# Side-chain changes in a minibinder against Rz1-like protein/coil-containing protein

The target is Rz1-like protein/coil-containing protein.

Target sequence: MGQLNQFLMMNDCLTTSARETCYKTTRLLLIATTRELDMTNIQVEGLNKSIDQLIKNIDVIIAELSKEEIK

Starting minibinder: MPRIPRAKRRLRAIRREFVAVRDTVRELREQAEEDVRETGSEGDAEAFRARVRALRQKEREAEAGIRRLDRILAAL

All structures and binding outcomes here are computed predictions, not measurements.

## Mutant 1: R10L

With R10L, predicted binding weakens. The change replaces a long, positive side chain on the binder's first helix with a shorter hydrophobic one. Neither the start nor the mutant is placed reliably on the target, so contacts cannot explain the loss. We keep the starting design.

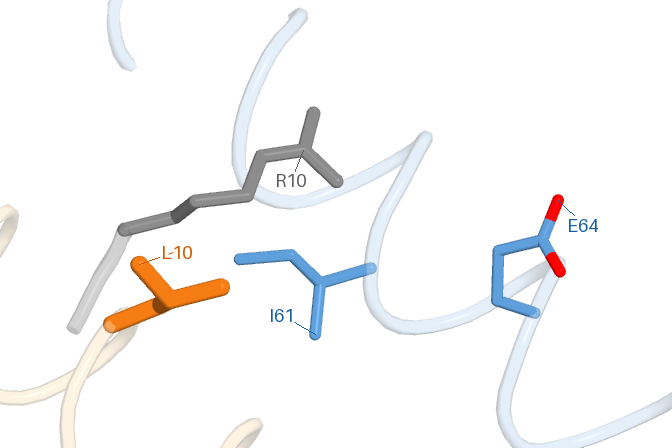
R10L with target I61 and E64, showing the old side chain in gray, the new one in orange and target residues in blue. Throughout, dashed lines are the polar contacts of just the one model drawn; the discussion ignores those that don't recur across predictions.

## Mutant 2: A20R

With A20R, the modelled binder appears to hold the target about as tightly as before. Adding bulk and charge at this first-helix position leaves the binding mode just as uncertain, and A20 stays.

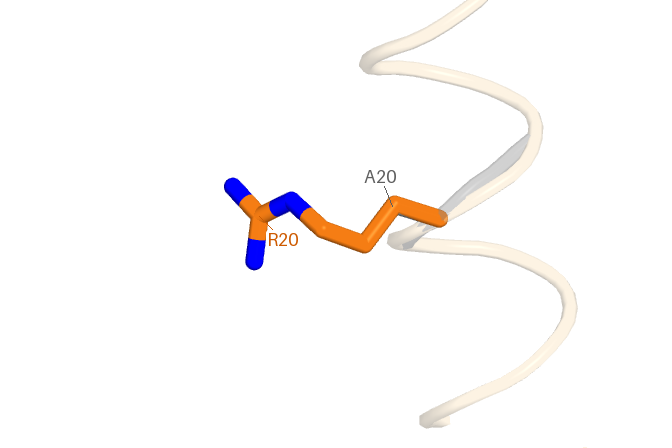
A20R, with the old binder laid onto the new pose and no target residue near enough to draw.

## Mutant 3: R51K/R68W

The takeaway for R51K/R68W is that predicted binding deteriorates. Both sites lie on the binder's second helix, where lysine preserves one positive charge and tryptophan replaces the other with a large ring. Without a trustworthy pose before or after, or either change on its own, we cannot divide the blame. Neither is kept.

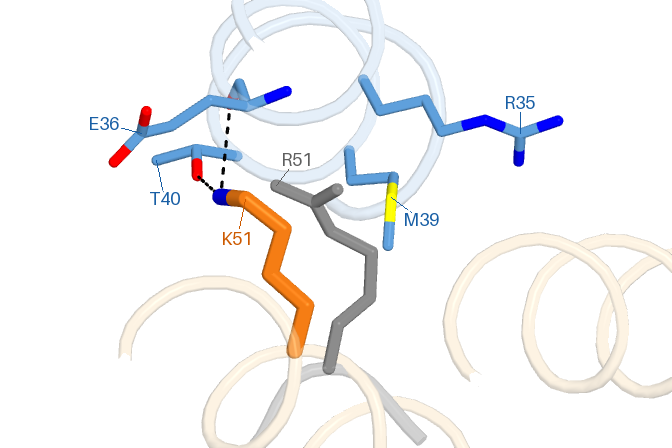
R51K with target R35, E36, M39 and T40.

## Mutant 4: V21I

By the model's reckoning, V21I is a stronger binder than the starting design. The complex now has a well-defined pose, with I21 on the binder's first helix resting against target L47. Isoleucine keeps valine's branched shape and adds one carbon, which plausibly gives it the reach to meet the hydrophobic face of the target helix. This becomes the best design so far.

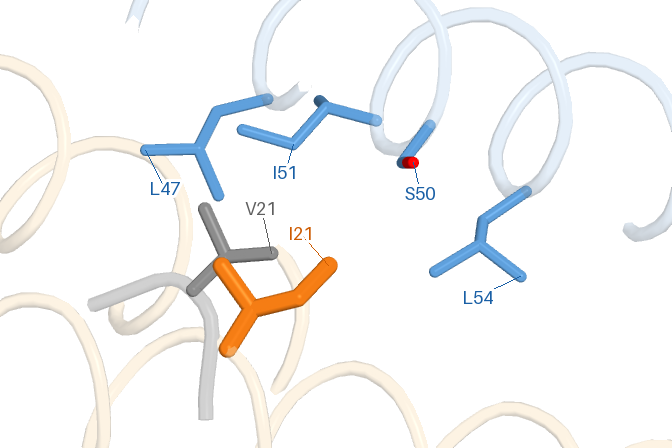
V21I with target L47, S50, I51 and L54.

## Mutant 5: R3K

R3K leaves the predicted hold on the target about as it was. Near the start of the first helix, binder R3 lies against target E68 and forms a salt bridge with it, whereas lysine finds no lasting contact despite its equal charge. That bridge therefore seems to contribute little. The change is not carried forward.

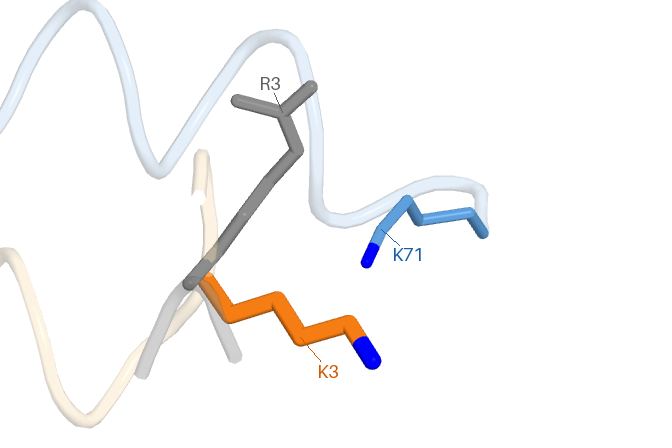
R3K with target K71, the old binder superimposed on the new pose.

## Mutant 6: R68N

With R68N, computed binding weakens sharply. Binder R68 reaches from the second helix to form a salt bridge with target D59. Asparagine is neutral and much shorter, and with it the pose becomes uncertain. Loss of the charge pair is the likely cause, and R68 stays.

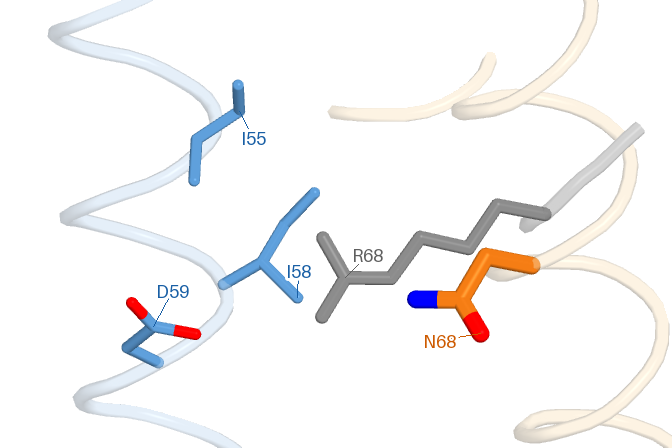
R68N with target I55, I58 and D59.

## Mutant 7: D44I

With D44I, the binder is predicted to bind about as tightly as the best design so far. D44, on its second helix, has no consistent partner, and isoleucine only grazes target T33. So glancing a contact probably buries too little surface to matter, and the change is dropped.

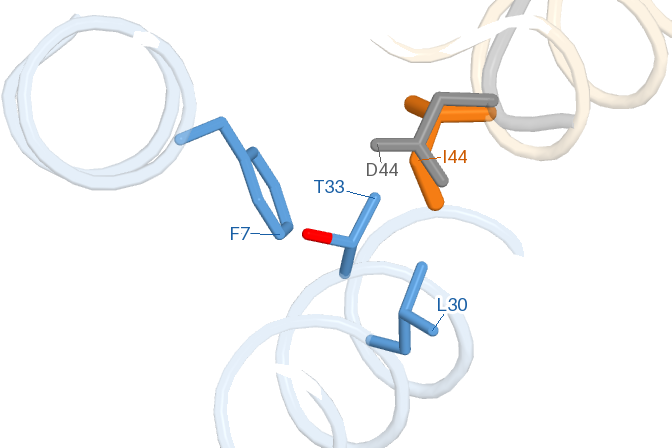
D44I with target F7, L30 and T33, the old binder laid onto the new pose.

## Mutant 8: R71E

For R71E, the upshot is that predicted binding deteriorates badly. R71 on the binder's second helix has no persistent contact with the target, yet the mutant loses its defined pose, so direct contacts do not explain this. Reversing the charge might repel acidic target residues such as D59, or disturb the binder itself. We keep arginine.

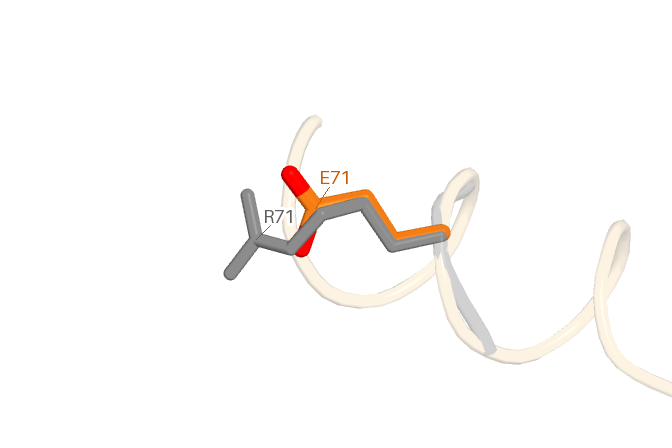
R71E laid onto the earlier design's pose, with no target residue close enough to show.

## Mutant 9: R68M

The model rates R68M a far weaker binder than the best design so far. Methionine retains much of arginine's length and flexibility but cannot form the salt bridge to target D59, and the placement again becomes unreliable. Taken with R68N, this suggests that the site needs positive charge and that length alone will not do. R68 remains.

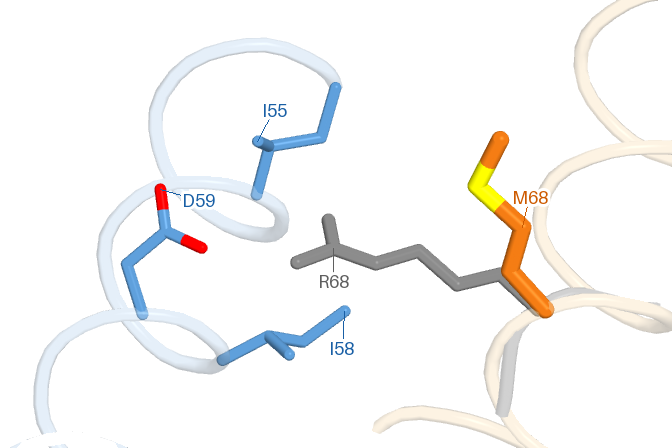
R68M on the earlier design's pose, with target I55, I58 and D59.

## Mutant 10: F18L

F18L loosens the binder's predicted hold. The ring of F18, on its first helix, sits against target I51 and L54, while the leucine mutant has no dependable pose. Leucine is hydrophobic too, but smaller, and presumably covers this patch less completely. F18 is retained.

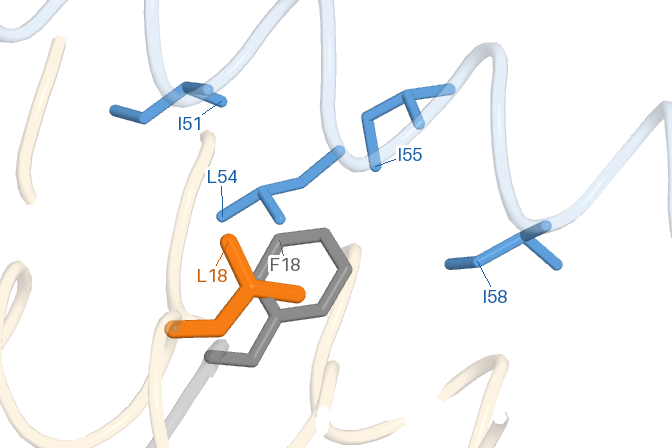
F18L with target I51, L54, I55 and I58.

## Mutant 11: E17F/R51Q

With E17F/R51Q, binding is expected to weaken. Binder E17 on the first helix leans against target L54, and binder R51 on the second against target T40; the mutant cannot be placed with confidence. A ring might fit poorly beside L54, or glutamine might lack arginine's reach, but the effects cannot be separated. Both changes are dropped.

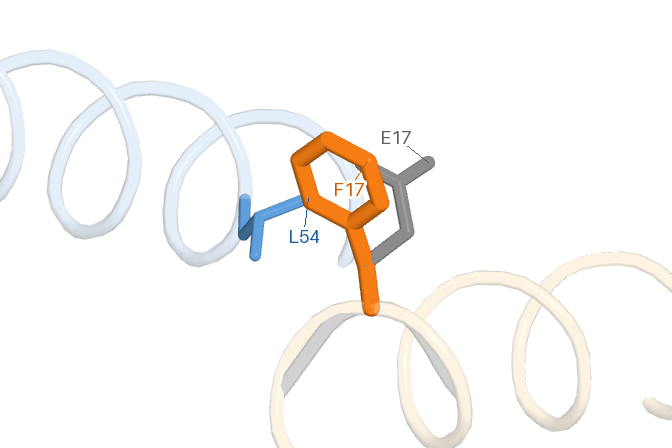
E17F on the earlier design's pose, with target L54.

## Mutant 12: F18E

With F18E, the modelled binder appears to bind far less tightly. A carboxylate replaces the ring that covered target I51 and L54, and no clear pose survives. Burying a charge against hydrocarbon is costly, which would explain why glutamate fares worse here than leucine. Phenylalanine stays.

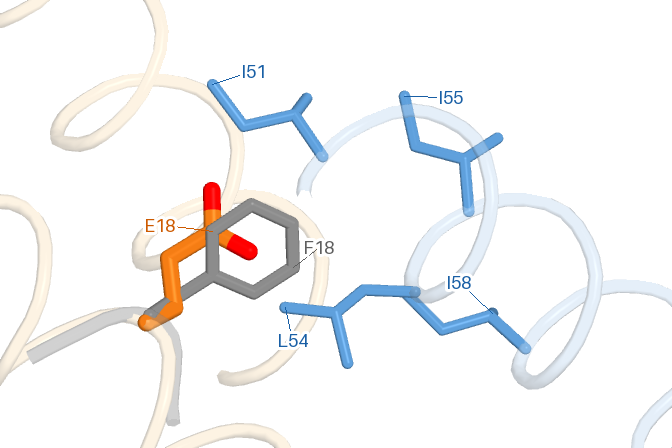
F18E on the earlier design's pose, with target I51, L54, I55 and I58.

## Mutant 13: R10I/A47V

The verdict on R10I/A47V is a steep fall in predicted binding. Binder R10 lies along target I61 and pairs its charge with target E64, while A47 on the binder's second helix has no regular partner. The mutant's pose is unresolved. Isoleucine cannot replace that salt bridge, and R10L also fared poorly, so position 10 is the natural suspect, though valine, a poorer helix former than alanine, may contribute. Neither change is kept.

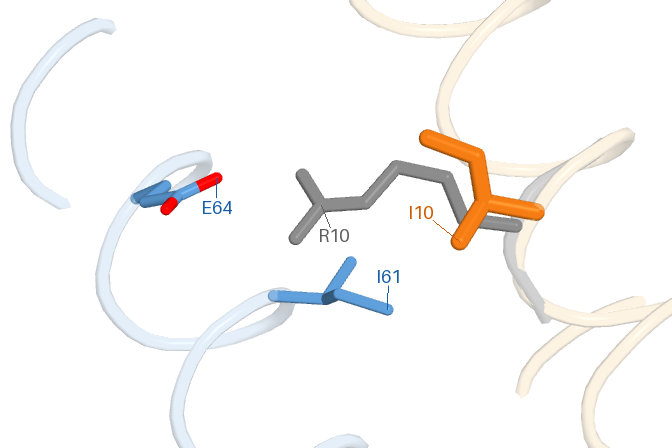
R10I on the earlier design's pose, with target I61 and E64.

## Mutant 14: R3V/D35R

By the model's reckoning, R3V/D35R binds more strongly than the best design so far. At one end of the binder's first helix, V3 still touches target E68 but gives up the salt bridge. At the other, where D35 had no stable contact, R35 forms a salt bridge with target E36. Binder F48 also settles against target T33 and L37. Swapping an acid for a base near E36 is an attractive explanation, but neither change is tested alone. Both are carried forward with V21I.

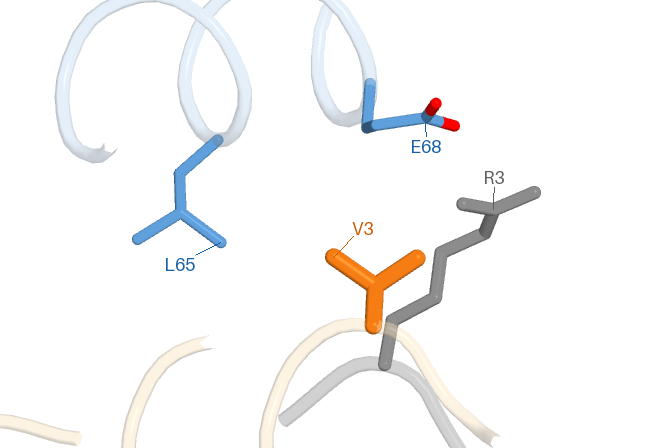
R3V with target L65 and E68, the old binder laid onto the new pose.

## Mutant 15: M1S

M1S leaves the computed hold essentially unchanged. The position is in the loop at the binder's N-terminus, where neither methionine nor the small, polar serine engages the target consistently. M1 stays.

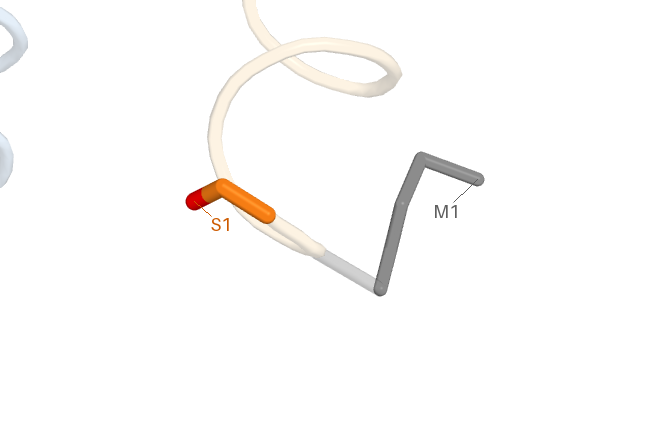
M1S, with the old binder superimposed on the new pose and no target residue within drawing range.

## Mutant 16: A32K

With A32K, predicted binding improves greatly. A32 on the binder's first helix makes no lasting contact, but lysine lies against target T40 and forms a salt bridge with target E36, already the partner of binder R35. Binder R51 also rearranges, trading its hydrogen bond to T40 for bonds to target N41 and the backbone of target L37, and nestling against L37. The gain probably reflects both lysine's own contacts and this closer fit nearby. This is now the best design so far.

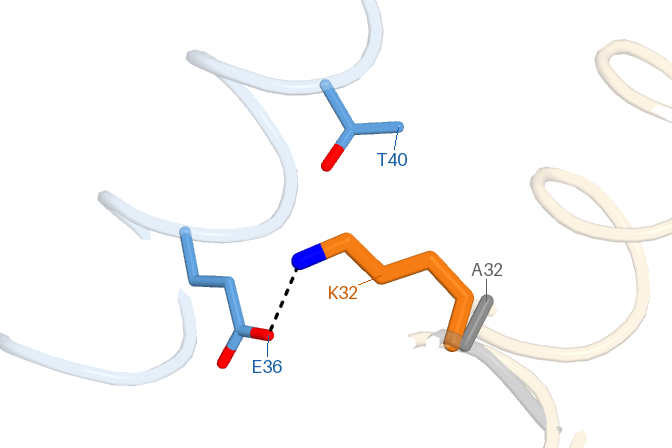
A32K with target E36 and T40.

## Mutant 17: K32L

With K32L, the binder is predicted to bind less tightly. Leucine preserves the contact with target T40 but loses the salt bridge to target E36, which argues that lysine's charged tip adds something beyond filling space. K32 is retained.

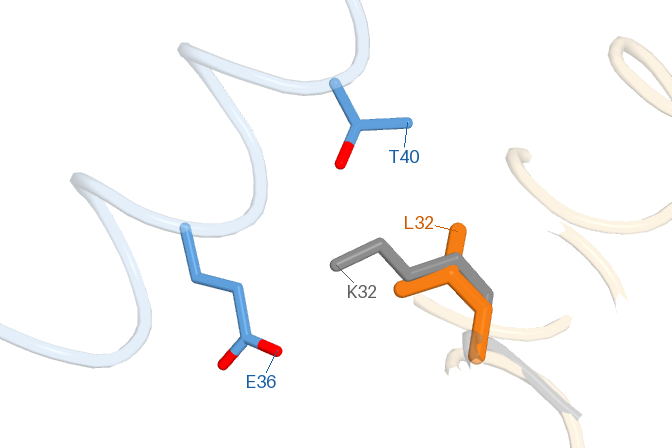
K32L with target E36 and T40.

## The best design and what this target wants

The best design overall is mutant 16, which carries R3V/V21I/A32K/D35R. It is predicted to bind far better than the start, with a confidently modelled interface.

Final sequence: MPVIPRAKRRLRAIRREFVAIRDTVRELREQKEERVRETGSEGDAEAFRARVRALRQKEREAEAGIRRLDRILAAL

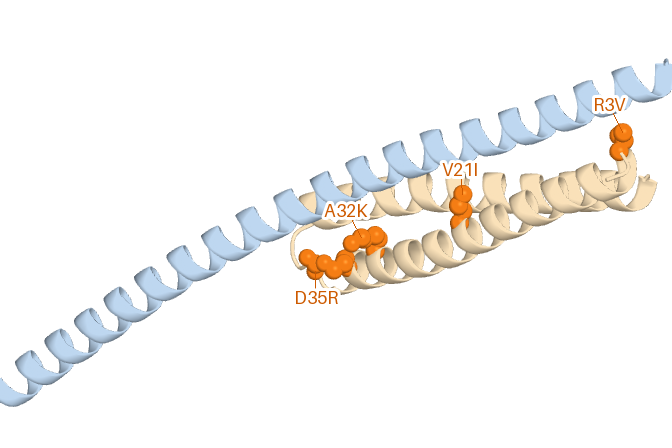
The final complex, with the target in pale blue, the binder in pale orange and side chains that differ from the start as orange spheres.

The predictions favor two binder helices that cover the target's hydrophobic helical stripe. At the centre, binder F18 meets target I51 and L54, and I21, first seen against L47, now lies against I51. Binder I14 and V25 flank them, meeting target I58 and L47 respectively, while binder L55, L69 and I72 cover target V44, I58 and I62. The aromatic ring is preferred at position 18, and isoleucine over valine at 21.

Around that stripe, the predictions favor long, positive side chains facing the target's acids: binder K32 and R35 at E36, R68 at D59, and R10 at E64. Binder R51 adds hydrogen bonds near the first of these sites, although its role is never isolated.

Binder positions 1, 3, 20 and 44 tolerate the substitutions tried. To preserve predicted binding, avoid shrinking or charging F18, removing the positive charge at 10, 32 or 68, or making 71 acidic, even though that residue has no regular partner on the target.